# Reading a minibinder's interface with a Bradymonadaceae histidine kinase

The starting design was a 93-residue, three-helix minibinder modelled against a histidine kinase from Bradymonadaceae, or possibly a single domain of it. Every structure here was computed, and every effect on binding came from a model's assessment of the interface, not from measurement.

Target: MNSMVGDLLNRKGRFVHSIDPGATVFDAISKMVDLSIGSLLVVDNTQALAGIITSTDYLKKVALQGRSSRTSFVIEIMNPDLVFINERFSIPRCLYLMTEHRVHYLPVLEDGELSGIISIGDCAREIAYDHDVTVQYFTDLIERRYPV

Starting binder: GVFDIDTDDAVFIAVFENEDEGDSEEEIIEKIKELIKLLRKNQRKVFKAAEDADDDDDPDDLKDLAKIYEIIKAAFDNLKKLYERLRKAEEKQ

The predicted pose of the binder on its target:
Amino acid sequence: MNSMVGDLLNRKGRFVHSIDPGATVFDAISKMVDLSIGSLLVVDNTQALAGIITSTDYLKKVALQGRSSRTSFVIEIMNPDLVFINERFSIPRCLYLMTEHRVHYLPVLEDGELSGIISIGDCAREIAYDHDVTVQYFTDLIERRYPV
Amino acid sequence: GVFDIDTDDAVFIAVFENEDEGDSEEEIIEKIKELIKLLRKNQRKVFKAAEDADDDDDPDDLKDLAKIYEIIKAAFDNLKKLYERLRKAEEKQ
């Protein structure tokens, strides 16, 4: 009735689109365009979480600065200050954290390893699912115990 | 990490223990009243997130947020209808 992050990841899948900190900004924006996403996690070969890079980072830190995306590297413009969670967080709380910290994604770490990632849309869809299940539960209970 | 101190969700977990369906009509009414409050709070969180959404969010999420909001609103409206049915049944007793 009240999903946790682990439940959401089991339904959504745990694959994370990411980019290496040593990749070029050109490779990062190419990947964002090809996948139709606005952000990528920055993760090295050991799955160590290094940061996040966004379309806005490219625009502000590369394009508008007259720099080349082909000679700029992800590590130079990414945001290394991450807000992350574990699998036992509630979904409404995750949505609150995204709003309060002005973040678009929450990386999920379990036992020090990247376990997945959730977005605002993931949280909203899961809240809708939980609410629908909850309403159906009480509808069935009341119809059984208090038939019209 | 983030230290999580918000306890709003604990009410949902406690309410839905399947082994105890022995709740009185009054207890069920109170649970539904608290659920209505919680659904409204969550609806507001989704609305706030939708207002704050921008180009750094997934395009599919941006596309879907209005539809998701309507689904949450429908769940809330259905729960209110259920509460009204139970209240009217009490009035006939």

The binder's second and third helices lay along a helical stretch of the target, from I120 to I142, presenting mostly hydrophobic side chains. The acidic loop between them reached the target's T54, T56, H104 and Y105, while the binder's N-terminal region lay near the target's M1 and R93. Each variant was compared with the incumbent, the best design up to that point. All mutations were in the binder.

## F16W

The short version for F16W: worse predicted binding. In helix 1, F16 had rested against the target's M1, T134, Y137 and F138. With tryptophan, no reliable placement of the binder emerged. The larger indole may not have fitted among those neighbors, though this could not be checked. The starting design remained the incumbent.

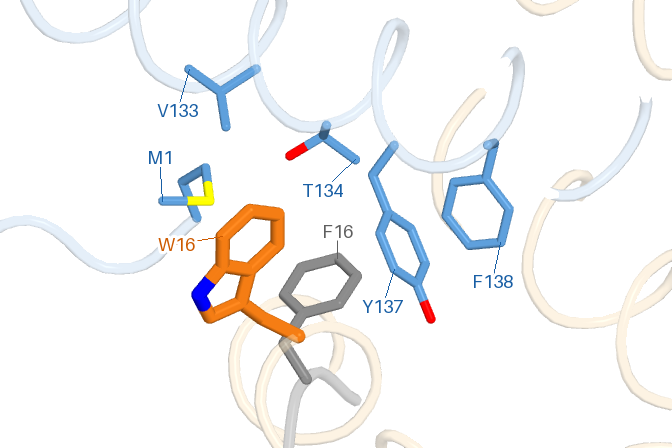
F16W near the target's M1, T134, Y137 and F138, with the old side chain gray, the new one orange and target residues blue. Here and below, any dashes link polar atoms that lie close in one sampled model; some don't hold up in repeat predictions, and the text doesn't count them.

## I72L

Owing to I72L, the modelled complex strengthened. In helix 3, I72 had touched the target's I127 and A128; leucine kept both and reached H131. Leucine branches farther from the backbone, which plausibly suited this surface better. Nearby, the binder's L38 gained contact with H131 as A75 lost it, and the binder's N42 met I127. I72L was carried forward.

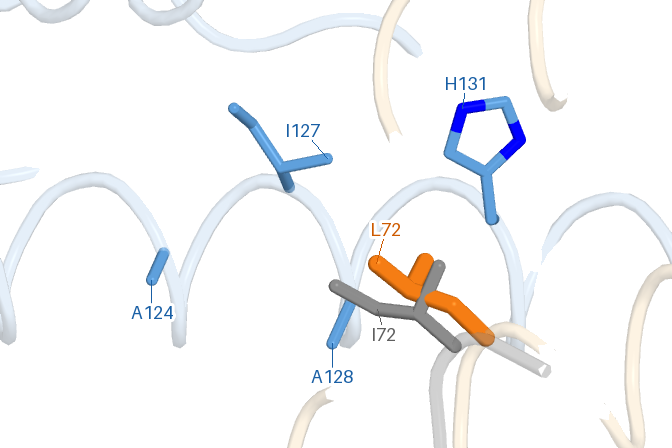
I72L beside the target's A124, I127, A128 and H131.

## F12V/R85K

Against the incumbent, F12V/R85K was predicted to bind about equally well. Valine in helix 1 gave up phenylalanine's contacts with the target's M1 and N2. In helix 3, lysine preserved arginine's hydrogen bond to the backbone of the target's Y146, while its packing moved from I142 to Y146. A long, basic substitute may have been enough there, although opposing effects could have cancelled. Neither mutation was kept.

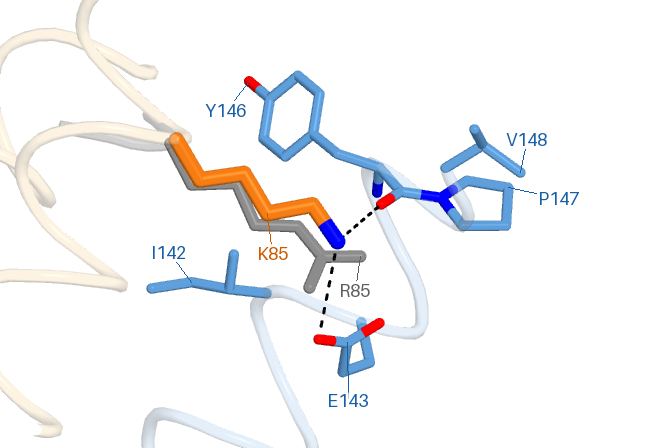
R85K near the target's I142, Y146 and P147.

## F3L/I28T

F3L/I28T was expected to weaken binding greatly. Position 3, in the N-terminal loop, had no lasting target contact with either side chain. In helix 2, I28 had touched the target's F138 and R145, whereas threonine touched only F138. The binder's D20 also lost its hold on Y137 and R145. A small polar residue may have been a poor partner for the phenyl ring, but F3L could also have contributed. The pair was discarded.

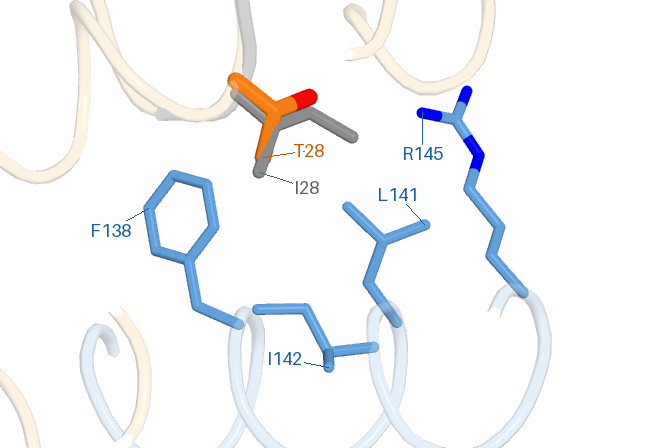
I28T facing the target's F138, L141, I142 and R145.

## R85Y

R85Y was predicted to impair binding severely. R85, late in helix 3, had lain against the target's I142 and hydrogen-bonded to the Y146 backbone; the tyrosine variant could not be positioned with confidence. Since lysine had retained that bond, the site may have needed a flexible donor that a rigid ring could not mimic. Arginine stayed.

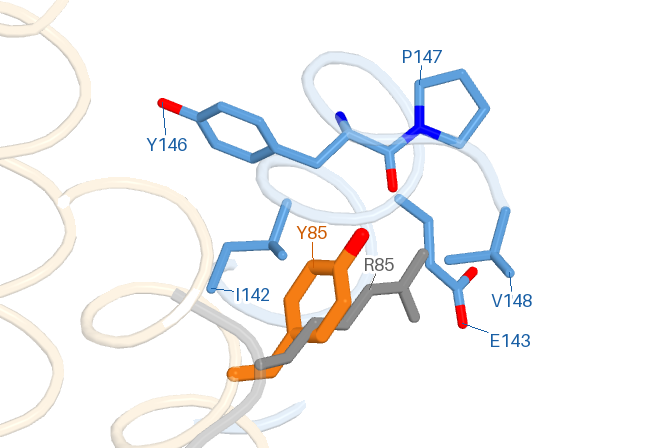
R85Y, overlaid on the earlier design's pose, near the target's I142, E143 and Y146.

## K48R

The short version for K48R: little or no change in predicted binding. Lysine and arginine at this helix 2 position both merely grazed the target's T99. The swap preserved the charge and found no new partner, so the incumbent stood.

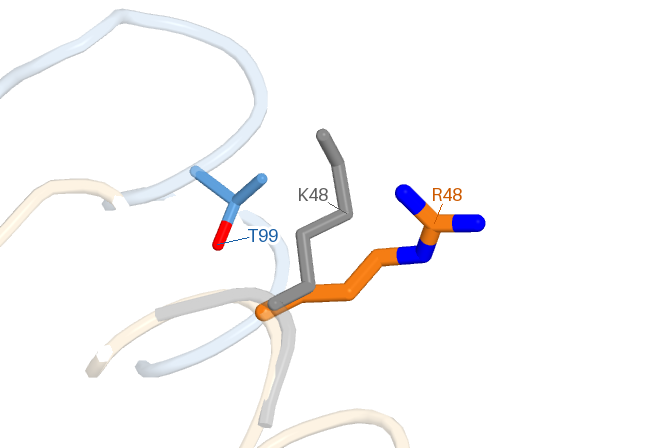
K48R next to the target's T99.

## A75M

With A75M, the predicted complex stayed about as strong as before. In helix 3, alanine had only brushed the target's V135, while methionine lay across H131, D132 and V135. Contacts elsewhere came and went, with the binder's I71 leaving A128 and its L82 leaving F138. Those losses may have offset the added packing, and the mutation was not adopted.

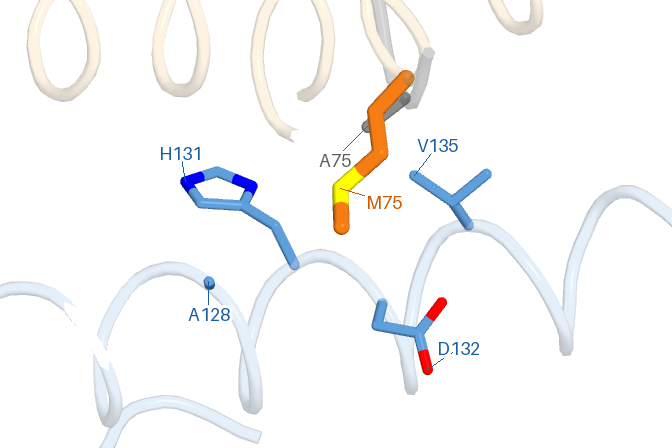
A75M among the target's H131, D132 and V135.

## E21D/D61N

Against the incumbent, E21D/D61N was predicted to give a far poorer binder. E21, in the loop before helix 2, had formed a salt bridge with the target's R144 and a backbone hydrogen bond to R145. D61, early in helix 3, had hydrogen-bonded to the target's S119 and G121 backbone and paired with R125, despite the like charge of D122 nearby.

Neither replacement held a consistent contact, and the binder shifted. Shortening one acid and neutralizing the other could each have disrupted an anchor, so the blame could not be divided. Both were rejected.

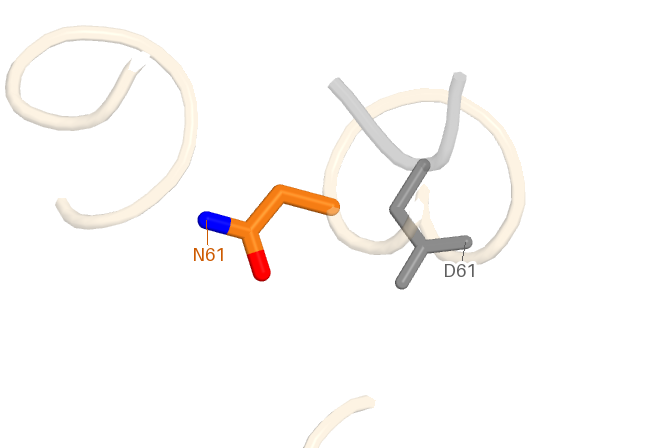
D61N, with the old binder overlaid on the new pose and no target residue near enough to draw.

## D4E

D4E was expected to weaken binding sharply. In the N-terminal loop, D4 had formed a salt bridge with the target's R93. Glutamate kept the charge and added just one methylene, yet no dependable pose was found. The contacts did not explain so large an effect. Aspartate was retained.

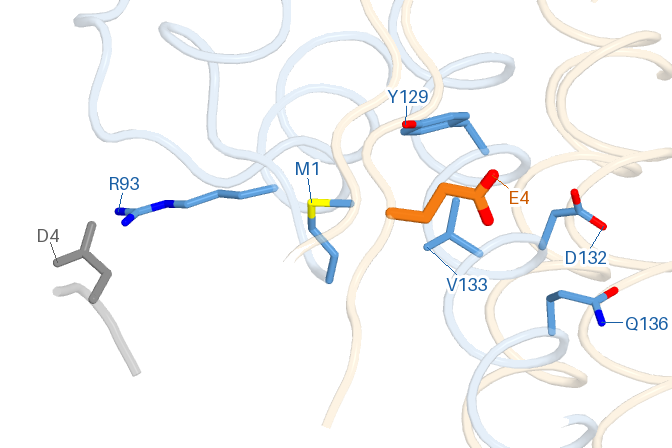
D4E, overlaid on the earlier design's pose, with target residues including M1, R93 and Y129.

## I28L

I28L was predicted to improve binding. Like threonine before it, leucine at this helix 2 position kept the target's F138 and lost R145, so losing R145 was unlikely to explain the earlier setback by itself. Leucine, however, remained fully hydrophobic and is well suited to helices. It may have helped this region settle, as the binder's E21 now reached L141 and its I32 reached I142. I28L joined I72L in the incumbent.

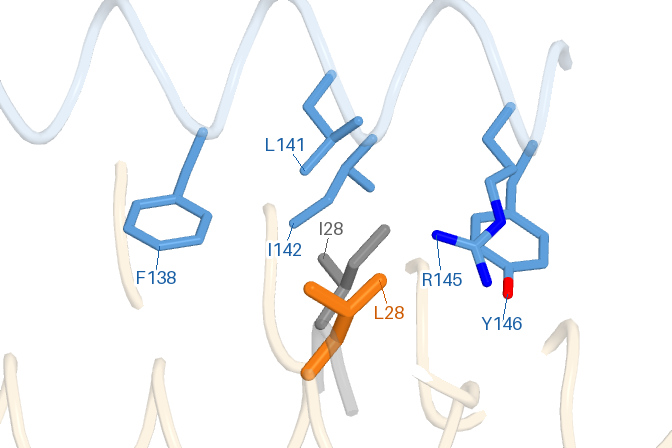
I28L facing the target's F138, L141, I142 and R145.

## L39M

The short version for L39M: better predicted binding. In helix 2, leucine had touched the target's H131 alone, while methionine extended to T134 and V135 as well. Its longer, flexible chain apparently followed the target helix more fully. Among other adjustments, the binder's A49 and D52 gained backbone hydrogen bonds to T99 and H104, respectively. L39M was carried forward.

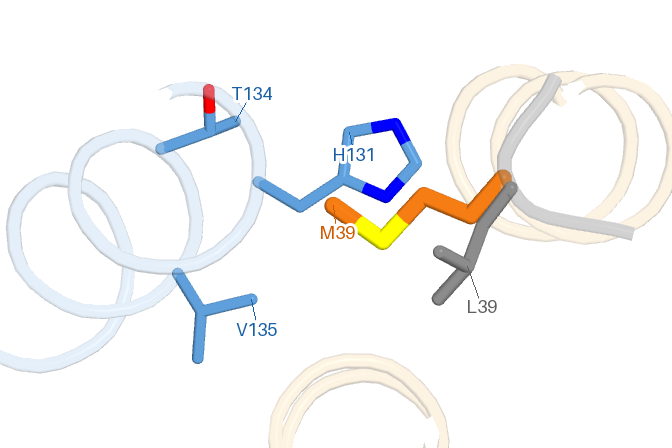
L39M against the target's H131, T134 and V135.

## K45L/D55L

Owing to K45L/D55L, the complex was predicted to strengthen. In helix 2, K45 had rested on the target's P92 and L95, and leucine added Y96, plausibly a better match for this nonpolar patch than a charged residue. In the following loop, D55 had skimmed the target's G38, and leucine made only glancing contact with G38, S55 and L59. Position 45 offered the clearer rationale, but neither mutation was tested alone. Both were kept.

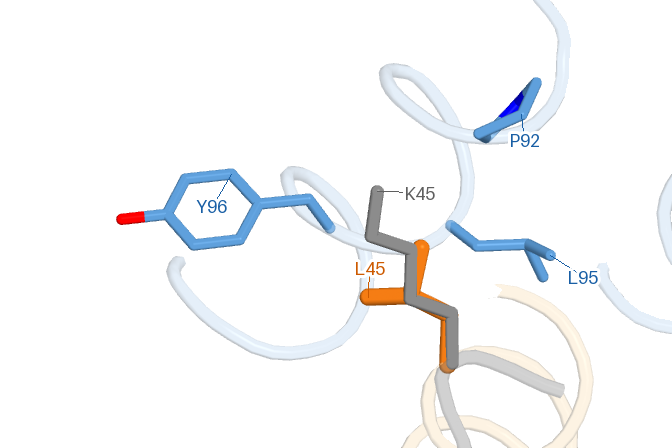
K45L beside the target's P92, L95 and Y96.

## A49I

Against the incumbent, A49I was predicted to make a poorer binder. In helix 2, alanine had touched the target's I120 and formed a backbone hydrogen bond with T99. Isoleucine kept I120 and added L95 and M98, but the hydrogen bond vanished and the binder's L45 left P92. The extra bulk may have prevented the helix from sitting close. Alanine stayed.

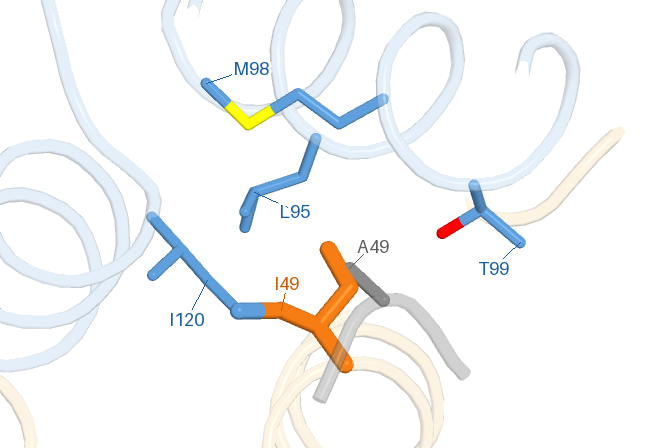
A49I among the target's L95, M98, T99 and I120.

## D9V

D9V was expected to leave binding much as it was. In the incumbent, this helix 1 aspartate had no persistent target contact. Valine touched the target's S90, but a small hydrophobic contact with a polar residue apparently offered little. It was not adopted.

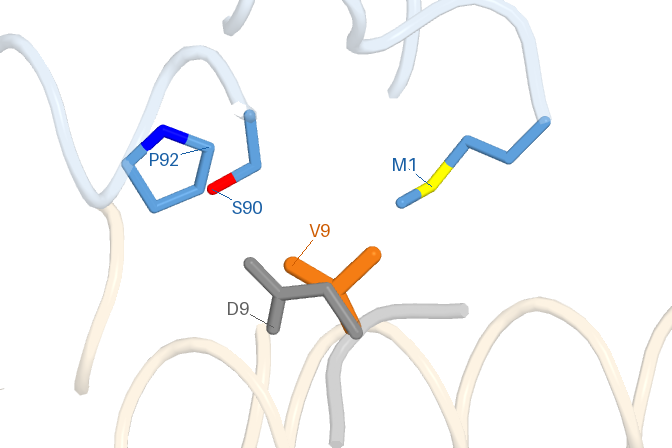
D9V near the target's M1, S90 and P92.

## V2N

V2N made little difference to predicted binding. At the binder's N-terminus, valine had scarcely reached the target's F84, and asparagine found no stable partner. Farther away, the binder's D56 gained packing on T56 and its D58 a hydrogen bond to the G38 backbone, without evident benefit. The incumbent was unchanged.

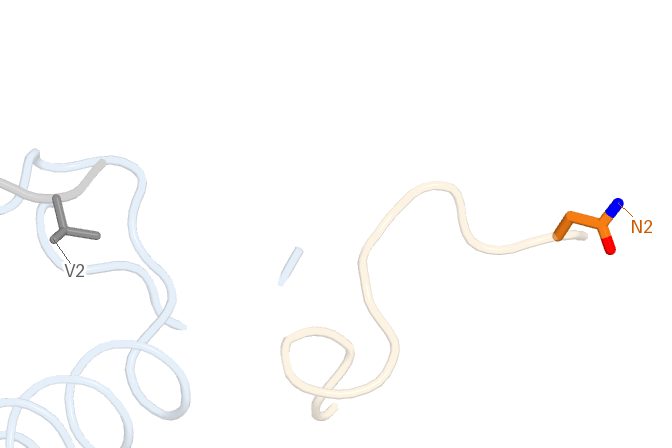
V2N, with the old binder overlaid on the new pose and no target residue within drawing range.

## The resulting design

The best design overall carried I28L/L39M/K45L/D55L/I72L. It was predicted to bind far better than the start, with a confidently modelled interface.

Final binder: GVFDIDTDDAVFIAVFENEDEGDSEEELIEKIKELIKLMRKNQRLVFKAAEDADLDDDPDDLKDLAKIYEILKAAFDNLKKLYERLRKAEEKQ

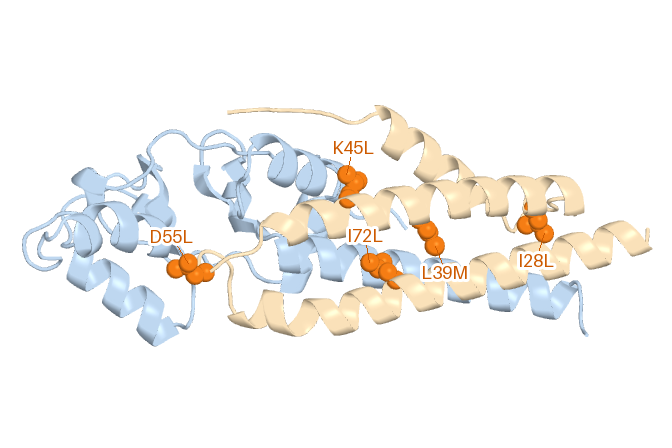
The whole final complex, with the target pale blue, the binder pale orange and side chains that differ from the start as orange spheres.

## What this target wants

The predictions favored well-fitted aliphatic side chains along the target's helical face: leucine at binder position 72 against I127, A128 and H131, methionine at 39 across H131, T134 and V135, and leucine at 28 near F138 and L141. The binder's I32, L35, L82 and L86 extended this packing. Leucine at 45 met the target's P92, L95 and Y96, though its predicted benefit was never separated from that of D55L.

Polar anchors accompanied that surface. The binder's D56 and D57 engaged the target's T54, T56 and H104, while D61 and D64 paired with R125. Position 85 appeared to prefer a long, flexible donor for the Y146 backbone.

The predictions argued against tryptophan at 16, isoleucine in place of the small A49, tyrosine at 85 and glutamate at 4. The paired mutations F3L/I28T and E21D/D61N were also strongly disfavored. Extra contact alone brought no predicted gain at 9 or 75; the favored designs added hydrophobic fit while preserving the main polar anchors.